The starting design is an antibody Fv modelled against a pentapeptide repeat-containing protein from Petrachloros mirabilis, possibly a single domain of it. All structures and outcomes are in silico predictions from a model of the interface, not measurements. Residues are numbered sequentially along each chain, not by an antibody scheme.

Target: MPDASIFPFALPQRQPGPLATSPLQRLRESNQCPGCNLQGANLRDASLTRADLRNADLRNADLRNADLRDANLAGATLTGAQLSGTIMPDGLVHP

Starting design: VH: EVQLLESGGGLVQPGGSLRLSCAASGFTSYNLRESWVRQAPGKGLEWVSAISESGDSTYYADSVKGRFTISRDNSKNTLYLQMNSLRAEDTAVYYCAKGGTSSGALPFWGQGTLVTVSS VL: DIVMTQSPDSLAVSLGERATINCKSSQSLLDSDSGLNYLAWYQQKPGQPPKLLIYWVSERLSGVPDRFSGSGSGTDFTLTISSLQAEDVAVYYCQQSLQSPSTFGQGTKVEIK

Predicted structure:
């Protein structure tokens, strides 16, 4: 079975996983998606304050009116992303 | 709340060196572009240097290239400006600033530290 | 380097009247990929650091009164204070951030007439 474990540190074990969580679902559930493929993702109005998005691929994602305050976007790719109304990590609003 | 506090300014002779520090407090500032901007007494603002969010790229005004070095220590949330071969024209209040991730505009500023270069 | 030139150097305006500050860049500040002009405005009062007012030409920073507005594109930009208040007495600077080194205008001092 492919490795889909998302458990915290408690035990070094491999459990038969539930269905793999999509990158978008992982982001919504944990605010953590470093290195994720989020191309074309619908993140409109998303609450992503302090999200870990290091090295995420956000090309062509819809981030309109999303809140990225304090998010970590180091190494992320945003080419073609829709950013109108997005609160950027420094708190400034993208037109 | 983000607070920026510069230190390390003072009186120095021409040809001397100083190291400025900018301590950031608050959770929000460790992944932002960081900059030094100076203002000579009675004069306007002059951008001096910046370092990228990752720390991989550094930028300098021509007036300071080869003499000043920007760096930072993310574990201490502290920005530095090493100033060597100081000249009288480097006399200014030096501000640290954070932000500019996308627009280049600087929403966060410290209160400044005075550097005086005089015989 | 992109040279930023403000006009006038000094401006005296009666309370409640409009103040207009112009900023001209030596090169276009338009980034063709984003369609945005990388121009910001700052206010500085004596003994204080600069305070960001407006970014991307016309986007007002949260907490900045709506009497402050910015306009323009390319090489010609304007900061307008629609009804000058006593607390608006300051020096105003424009800044370009399209190219390194980022550069500021020389400043415009606004006073009450």
């Amino acid at each position: 079975m492919p490795d889909a474990s998302i458990f915290p540190f408690a035990l070094p074990q491999r459990q038969p996983g539930p269905l793999a969580t999509s990158p978008l679902q992982r982001l919504r559930e944990s605010n953590q998606c470093p290195g994720c493929n989020l191309q074309g993702a619908n993140l409109r109005d998303a609450s992503l304050t302090r999200a870990d998005l290091r090295n995420a691929d956000l090309r062509n994602a819809d981030l309109r009116n999303a809140d990225l305050r304090d998010a970590n976007l180091a190494g992320a790719t945003l080419t073609g992303a829709q950013l109108s109304g997005t609160i950027m990590p420094d708190g400034l609003v993208h037109p | 709340e983000v607070q920026l506090l510069e230190s390390g300014g003072g009186l120095v002779q021409p040809g001397g060196s100083l190291r400025l520090s900018c301590a950031a407090s608050g959770f929000t500032s460790y992944n932002l572009r960081e900059s030094w901007v100076r203002q000579a007494p009675g004069k306007g603002l002059e951008w001096v240097s910046a370092i990228s969010e990752s720390g991989d790229s550094t930028y300098y005004a021509d007036s300071v290239k080869g003499r000043f070095t920007i760096s930072r220590d993310n574990s201490k949330n502290t920005l530095y400006l090493q100033m060597n071969s100081l000249r009288a024209e480097d006399t200014a209040v030096y501000y640290c600033a954070k932000g500019g991730t996308s627009s280049g505009a600087l929403p966060f500023w410290g209160q400044g530290t005075l550097v005086t270069v005089s015989s | 380097d992109i040279v930023m030139t403000q006009s006038p150097d000094s401006l005296a305006v009666s309370l409640g009247e409009r103040a207009t500050i112009n900023c001209k860049s030596s090169q276009s500040l338009l980034d063709s990929d984003s369609g945005l002009n990388y121009l910001a405005w700052y206010q500085q009062k004596p003994g204080q650091p600069p305070k960001l007012l407006i970014y991307w030409v016309s986007e007002r920073l949260s907490g900045v009164p709506d009497r402050f507005s910015g306009s323009g594109s390319g090489t010609d930009f304007t900061l307008t204070i629609s009804s000058l208040q006593a607390e608006d007495v300051a020096v105003y600077y424009c800044q370009q951030s399209l190219q390194s080194p980022s550069t500021f205008g020389q400043g415009t001092k606004v006073e009450i007439k």

The Fv sits over the C-terminal end of the target sequence. In CDR-H3, the backbones of heavy-chain Gly100 and Thr101 hydrogen-bond to target Asp90, while Ser102 and Pro107 lie against target Met88 and Leu92. In CDR-H1, heavy-chain Asn31 meets target Asn72, and Leu32 meets target Pro89 and Asp90. Light-chain Leu36, Leu52, Tyr55, Trp56 and Glu59 cover the target from Leu92 to Pro95. Each mutant is built on, and compared with, the best design so far, called the parent.

## Mutant 1

Light-chain Glu59, which rests against target Pro95 from CDR-L2, is mutated to Arg. The modelled interface improves, and this mutant becomes the parent. Arg59 packs against target Val93 and hydrogen-bonds to its backbone. Arginine can donate a hydrogen bond to a backbone carbonyl where glutamate cannot, and its positive charge may better suit the nearby end of the target chain.

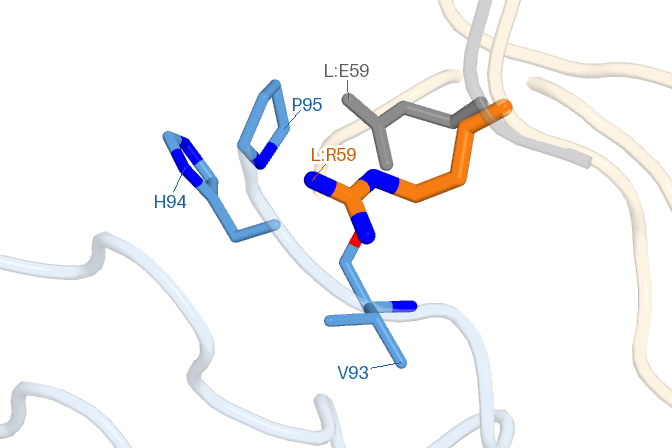
Light-chain Glu59 to Arg near target Val93, His94 and Pro95, with the old side chain gray, the new one orange and target residues blue. In every panel, a dashed line is a polar contact in that particular model; the description keeps to bonds found in a majority of the models.

## Mutant 2

Heavy-chain Ala105 in CDR-H3, which grazes target Asp90 and Leu92, is mutated to Leu. Computed binding goes down sharply, and the parent is kept. Leu105 does pack against target Leu92, but heavy-chain Thr101 loses its backbone hydrogen bond to target Asp90, and light-chain Trp56 loses contact with target His94. The added bulk probably displaces neighbouring contacts worth more than the new one.

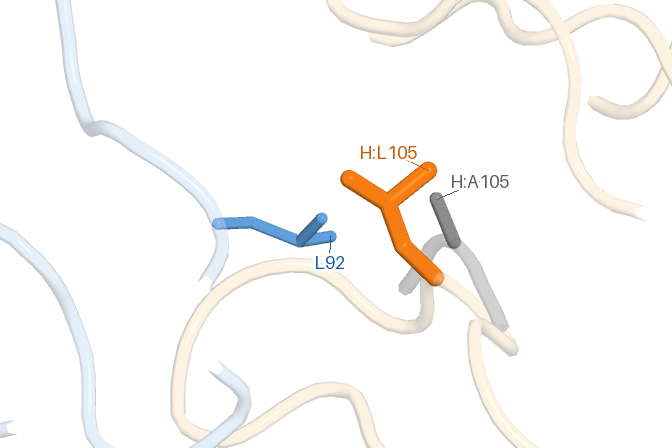
Heavy-chain Ala105 to Leu beside target Leu92.

## Mutant 3

Two mutations are combined: heavy-chain Phe108 to Ile and light-chain Tyr55 to Trp. Phe108 lies against target Asp90. Tyr55, a framework residue, packs against target Leu92 and Val93 and hydrogen-bonds to the Val93 backbone. The mutant ranks far lower and is dropped. The model cannot place it reliably. Trp lacks the tyrosine hydroxyl and Ile lacks the phenyl ring, so either could be responsible.

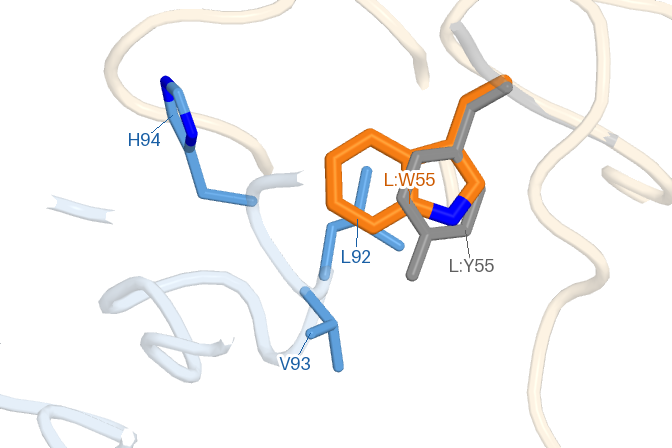
Light-chain Tyr55 to Trp, superposed on the parent's pose, with target Leu92, Val93 and His94.

## Mutant 4

Light-chain Tyr55 to Asn is tested alone, at the same contact with target Leu92 and Val93. It is predicted to destabilize the complex severely, leaving no dependable pose, and Tyr55 stays. Asparagine can form hydrogen bonds, but it is probably too short to reach the target backbone and has no ring to cover Leu92.

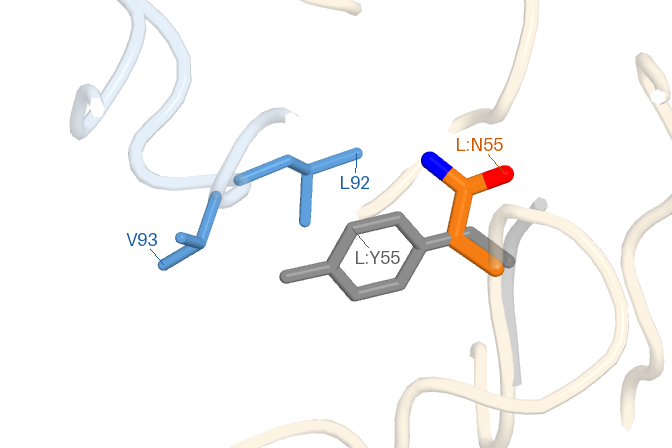
Light-chain Tyr55 to Asn, superposed on the parent's pose, with target Leu92 and Val93.

## Mutant 5

Heavy-chain Leu32, in contact with target Pro89 and Asp90, is mutated to Tyr. The mutant is predicted to bind worse and is not retained. Tyr32 only brushes target Pro89 and no longer packs against Asp90, suggesting that the long, rigid ring fits this turn less well than leucine does.

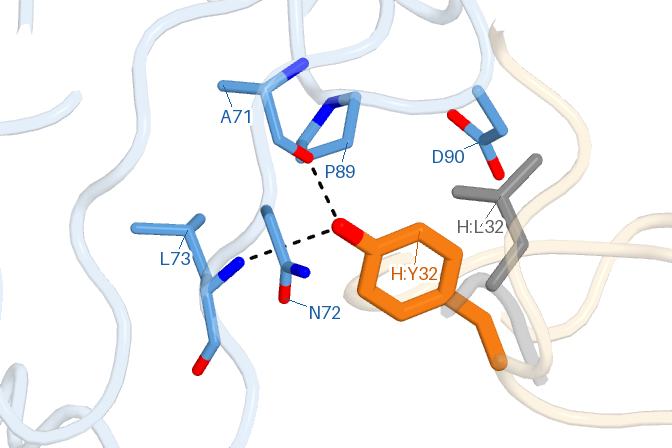
Heavy-chain Leu32 to Tyr among target Ala71, Asn72, Leu73, Pro89 and Asp90.

## Mutant 6

Heavy-chain Gly99 to Tyr is paired with light-chain Tyr55 to Leu. Gly99 makes marginal contact with target Asp90, and Tyr55 holds target Leu92 and Val93. The modelled interface deteriorates greatly, so the parent stands. No reliable binding mode emerges. Leu55 cannot make the tyrosine's hydrogen bond and Tyr99 may crowd CDR-H3, but the two effects cannot be separated.

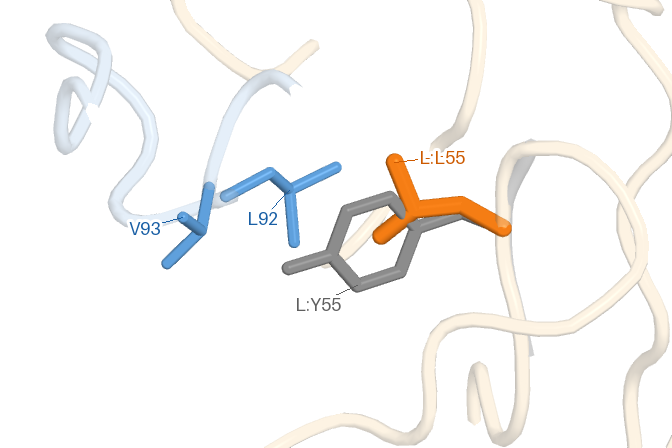
Light-chain Tyr55 to Leu, superposed on the parent's pose, with target Leu92 and Val93.

## Mutant 7

CDR-H2 receives heavy-chain Glu53 to Val and Ser54 to Leu. Glu53 packs against target Ala74, which Ser54 just reaches. This mutant ranks lower and is set aside. Val53 keeps the Ala74 contact and Leu54 covers target Ala74 and Gly75, but heavy-chain Thr101 comes away from target Pro89. The extra hydrophobic contact at the edge may come at the expense of the centre.

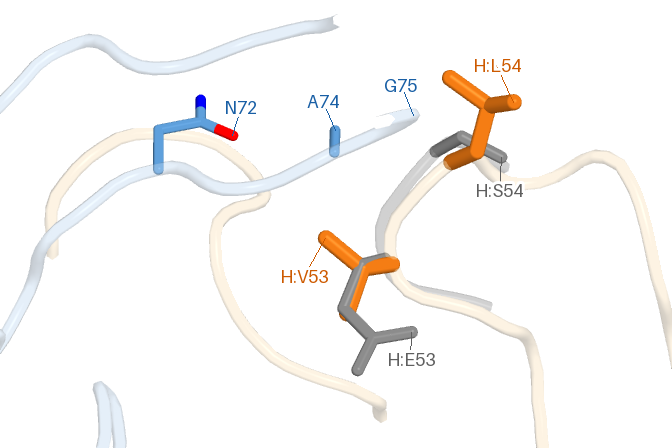
Heavy-chain Glu53 to Val and Ser54 to Leu near target Asn72, Ala74 and Gly75.

## Mutant 8

Heavy-chain Gly100, whose backbone hydrogen-bonds to target Asp90, is mutated to Val. Computed binding goes down steeply, and Gly100 is kept. The mutant's placement on the target is uncertain. A branched side chain probably either collides with the target or prevents the backbone conformation that presents this hydrogen bond.

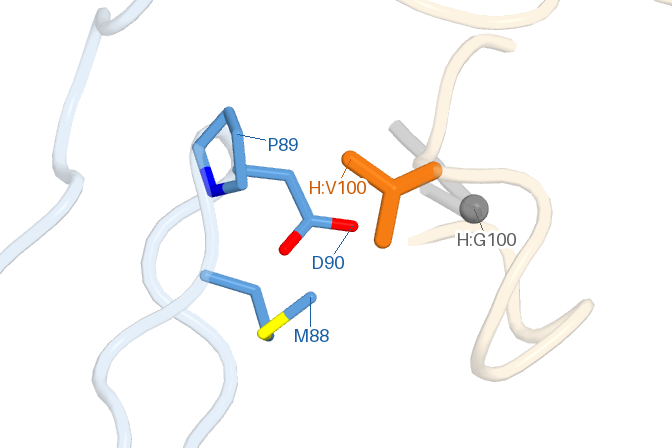
Heavy-chain Gly100 to Val beside target Met88, Pro89 and Asp90.

## Mutant 9

The mutations are heavy-chain Thr101 to Ser and light-chain Leu36 to Ile. Thr101 packs against target Pro89 and bonds through its backbone to Asp90, while Leu36 touches target Pro95. Together they are predicted to destabilize the complex, and neither is kept. Ser101 preserves the bond to target Asp90, packs against it and adds a bond to its backbone, but loses Pro89. Ile36 still meets target Pro95, and light-chain Trp56 gains target Val93. Losing the threonine methyl is a plausible cost, though it is not tested alone.

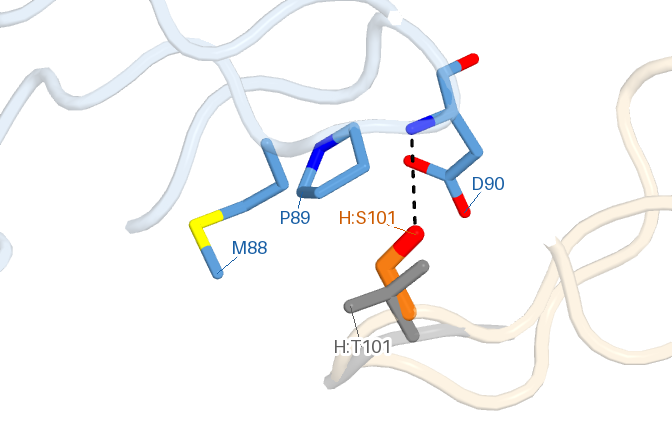
Heavy-chain Thr101 to Ser with target Met88, Pro89 and Asp90.

## Mutant 10

Heavy-chain Tyr30 to Gly accompanies light-chain Leu61 to Arg. Tyr30 has no persistent contact with the target, and Leu61 only skims target Leu92. The mutant is predicted to bind better, and both mutations enter the parent. Gly30 comes lightly against target Asn72 and Ala74, while Arg61 remains marginal at Leu92. These contacts do not explain the gain; a more flexible CDR-H1 or a more favorable charge could contribute.

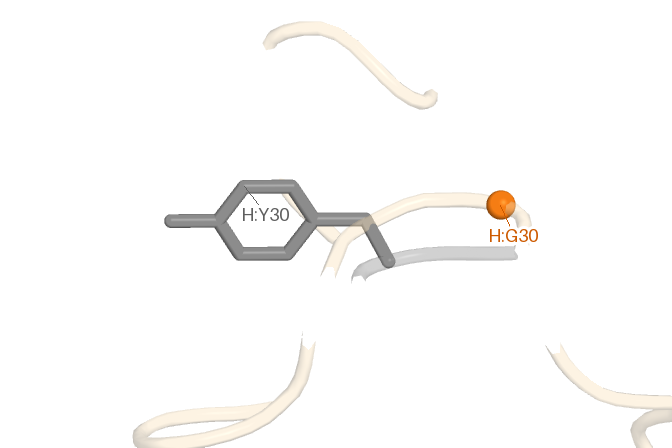
Heavy-chain Tyr30 to Gly, with no target residue close enough to be drawn.

## Mutant 11

Heavy-chain Ser54, at the fringe of target Ala74, is mutated to Leu, this time alone. Computed binding is essentially unchanged, and the parent remains. Leu54 again covers target Ala74 and Gly75, and heavy-chain Thr28 gains a hydrogen bond to the backbone of target Asp70, without net benefit. This points toward Glu53 to Val as the liability in mutant 7, although the parents differ.

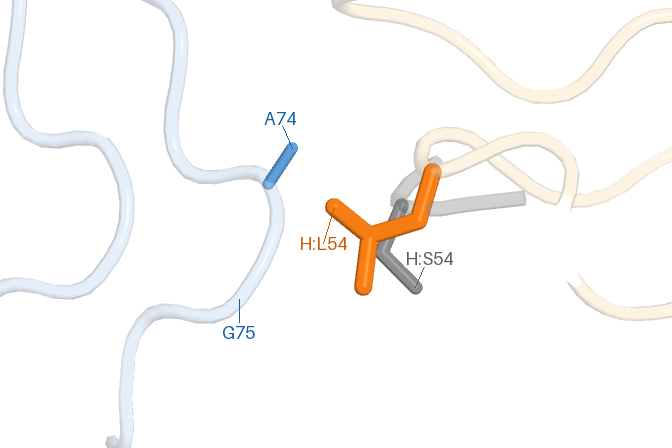
Heavy-chain Ser54 to Leu next to target Ala74 and Gly75.

## Mutant 12

Heavy-chain Ser54 to His alters the same light contact with target Ala74. The modelled interface deteriorates, and the mutation is discarded. His54 packs against target Arg54 and Ala74 and hydrogen-bonds to target Asn72, while heavy-chain Thr28 gains hydrogen bonds to target Asp70. The added contacts leave the decline unexplained, and show that a more extensive interface need not rank higher.

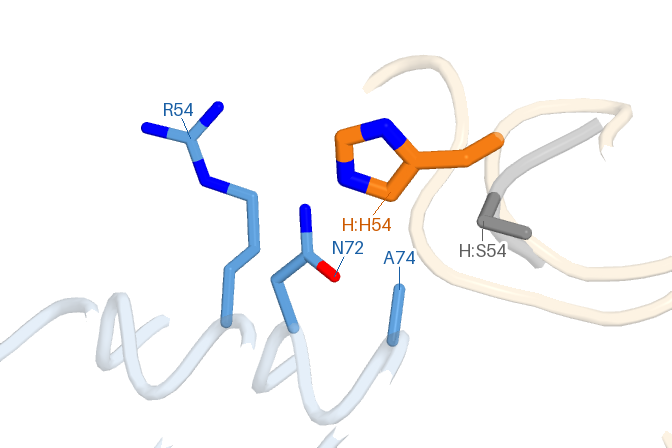
Heavy-chain Ser54 to His, with the parent superposed on the new pose, near target Arg54, Asn72 and Ala74.

## Mutant 13

Heavy-chain Thr28 to Asn is combined with light-chain Tyr55 to Val. Thr28 lies at the margin of target Asp70, and Tyr55 engages target Leu92 and Val93. The mutant is predicted to bind worse, so the parent is unchanged. Asn28 hydrogen-bonds to the target Asp70 backbone, and light-chain Arg59 regains a bond to the target Val93 backbone. Val55, however, scarcely reaches target Leu92. The missing tyrosine is the likely cause, consistent with the other mutants at this position.

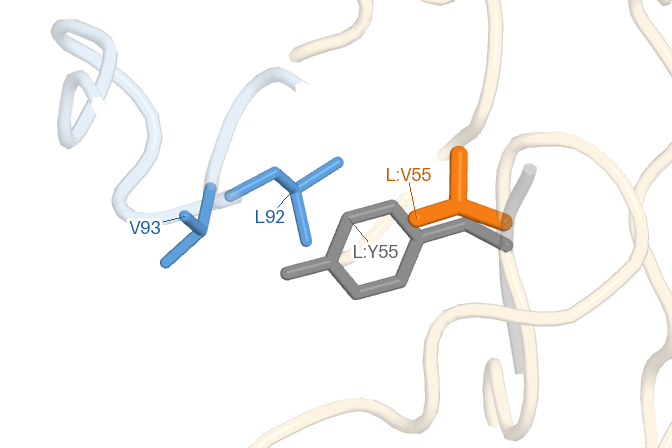
Light-chain Tyr55 to Val opposite target Leu92 and Val93.

## Mutant 14

This mutant carries heavy-chain Ser54 to Thr and Ser102 to Lys. Ser54 grazes target Ala74, and Ser102 rests on target Met88. The pair is predicted to stabilize the complex and is carried into the parent. Thr54 packs against target Ala74, and Lys102 spans target Met88 and His94. Heavy-chain Thr101 also gains target Met88, and Thr28 bonds to the target Asp70 backbone. The long aliphatic stem of lysine may help by reaching both target residues, but neither mutation is isolated.

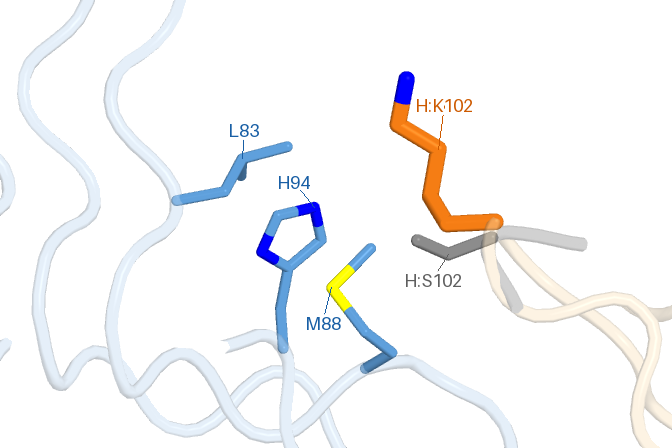
Heavy-chain Ser102 to Lys with target Leu83, Met88 and His94.

## Mutant 15

Heavy-chain Leu32 to Gln and Pro107 to Leu are made together. Leu32 contacts target Pro89 and Asp90, and Pro107 contacts target Asp90 and Leu92. The mutant ranks much lower and is rejected. Its pose is too uncertain to describe. Gln32 would put a polar group against a proline, and Leu107 would remove a backbone constraint from CDR-H3; either might disrupt the fit.

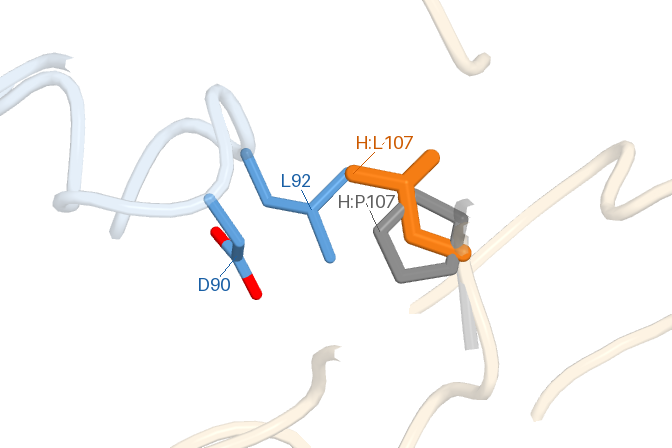
Heavy-chain Pro107 to Leu beside target Asp90 and Leu92.

## Mutant 16

Heavy-chain Leu32 to Glu joins light-chain Arg59 to Asn. Leu32 sits against target Pro89 and Asp90, and Arg59 now lies along target Val93 and Pro95. Computed binding goes down by a wide margin, and the parent is retained. The model finds no convincing pose. Glu32 could repel target Asp90, and Asn59 lacks the reach and charge of arginine, so both may contribute.

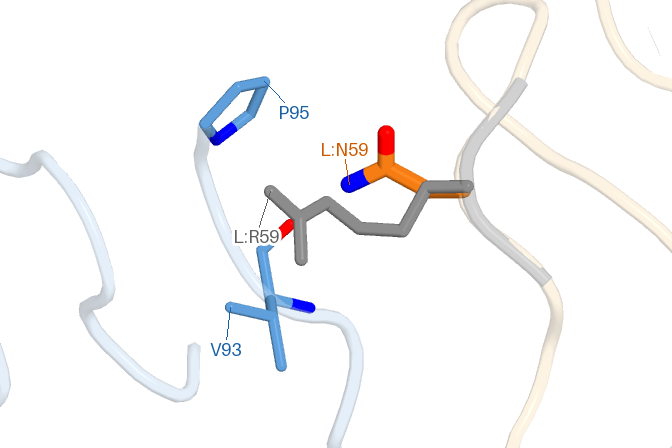
Light-chain Arg59 to Asn, superposed on the parent's pose, with target Val93 and Pro95.

## Mutant 17

Heavy-chain Thr28 to Tyr is tested with heavy-chain Gly99 to Asn. Thr28 hydrogen-bonds to the target Asp70 backbone, and Gly99 lightly touches target Asp90. The mutant is predicted to bind far worse and is not adopted. Both new residues make only glancing contact, and the Thr28 bond is gone. Heavy-chain Asn31 also loses its bond to target Asp70, Glu53 leaves target Ala74, and Thr101 leaves target Pro89. Added bulk at one or both sites probably shifts the heavy-chain loops.

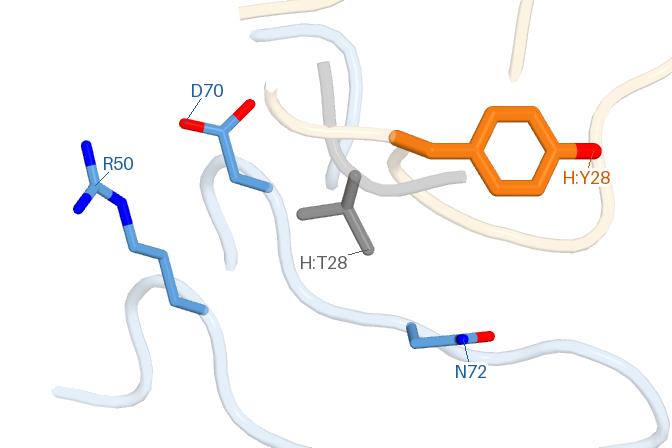
Heavy-chain Thr28 to Tyr near target Arg50, Asp70 and Asn72.

## The final design

The best design is mutant 14, which ranks far higher than the start and has a confidently predicted interface. It carries heavy-chain Tyr30 to Gly, Ser54 to Thr and Ser102 to Lys, with light-chain Glu59 to Arg and Leu61 to Arg.

Final design: VH: EVQLLESGGGLVQPGGSLRLSCAASGFTSGNLRESWVRQAPGKGLEWVSAISETGDSTYYADSVKGRFTISRDNSKNTLYLQMNSLRAEDTAVYYCAKGGTKSGALPFWGQGTLVTVSS VL: DIVMTQSPDSLAVSLGERATINCKSSQSLLDSDSGLNYLAWYQQKPGQPPKLLIYWVSRRRSGVPDRFSGSGSGTDFTLTISSLQAEDVAVYYCQQSLQSPSTFGQGTKVEIK

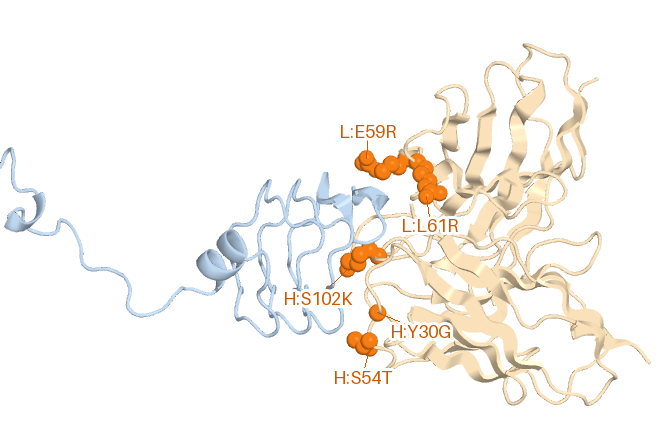
The final complex, with the target pale blue, the binder pale orange and side chains that differ from the start shown as orange spheres.

## What the target wants from a binder

The predictions favor a close fit around target Met88 to Pro95. Target Asp90 accepts backbone hydrogen bonds from heavy-chain Gly100 and Thr101, flanked by nonpolar Leu32, Pro107 and Phe108. This region favors glycine at heavy-chain position 100, a small residue at 105 and leucine at 32. Paired mutants also suggest keeping Gly99 and Thr101, and are consistent with a long side chain such as Lys102 across target Met88 and His94.

On the light chain, the predictions favor Tyr55, whose ring covers target Leu92 and Val93 while its hydroxyl can reach the backbone; every mutant replacing it ranks lower. Arginine is preferred over glutamate at position 59, the only gain traced to a single mutation. Light-chain Leu52 adds packing on target Leu92, and Leu36 and Trp56 on target Pro95.

At the edge, polar heavy-chain Thr28 and Asn31 bond to the target backbone around Asp70, while Glu53 and Thr54 meet target Ala74. Larger residues at heavy-chain position 54 bring no predicted benefit. The predictions argue against crowding CDR-H3 near target Asp90, replacing the light-chain tyrosine, or adding contacts that displace those on target Pro89 and Asp90.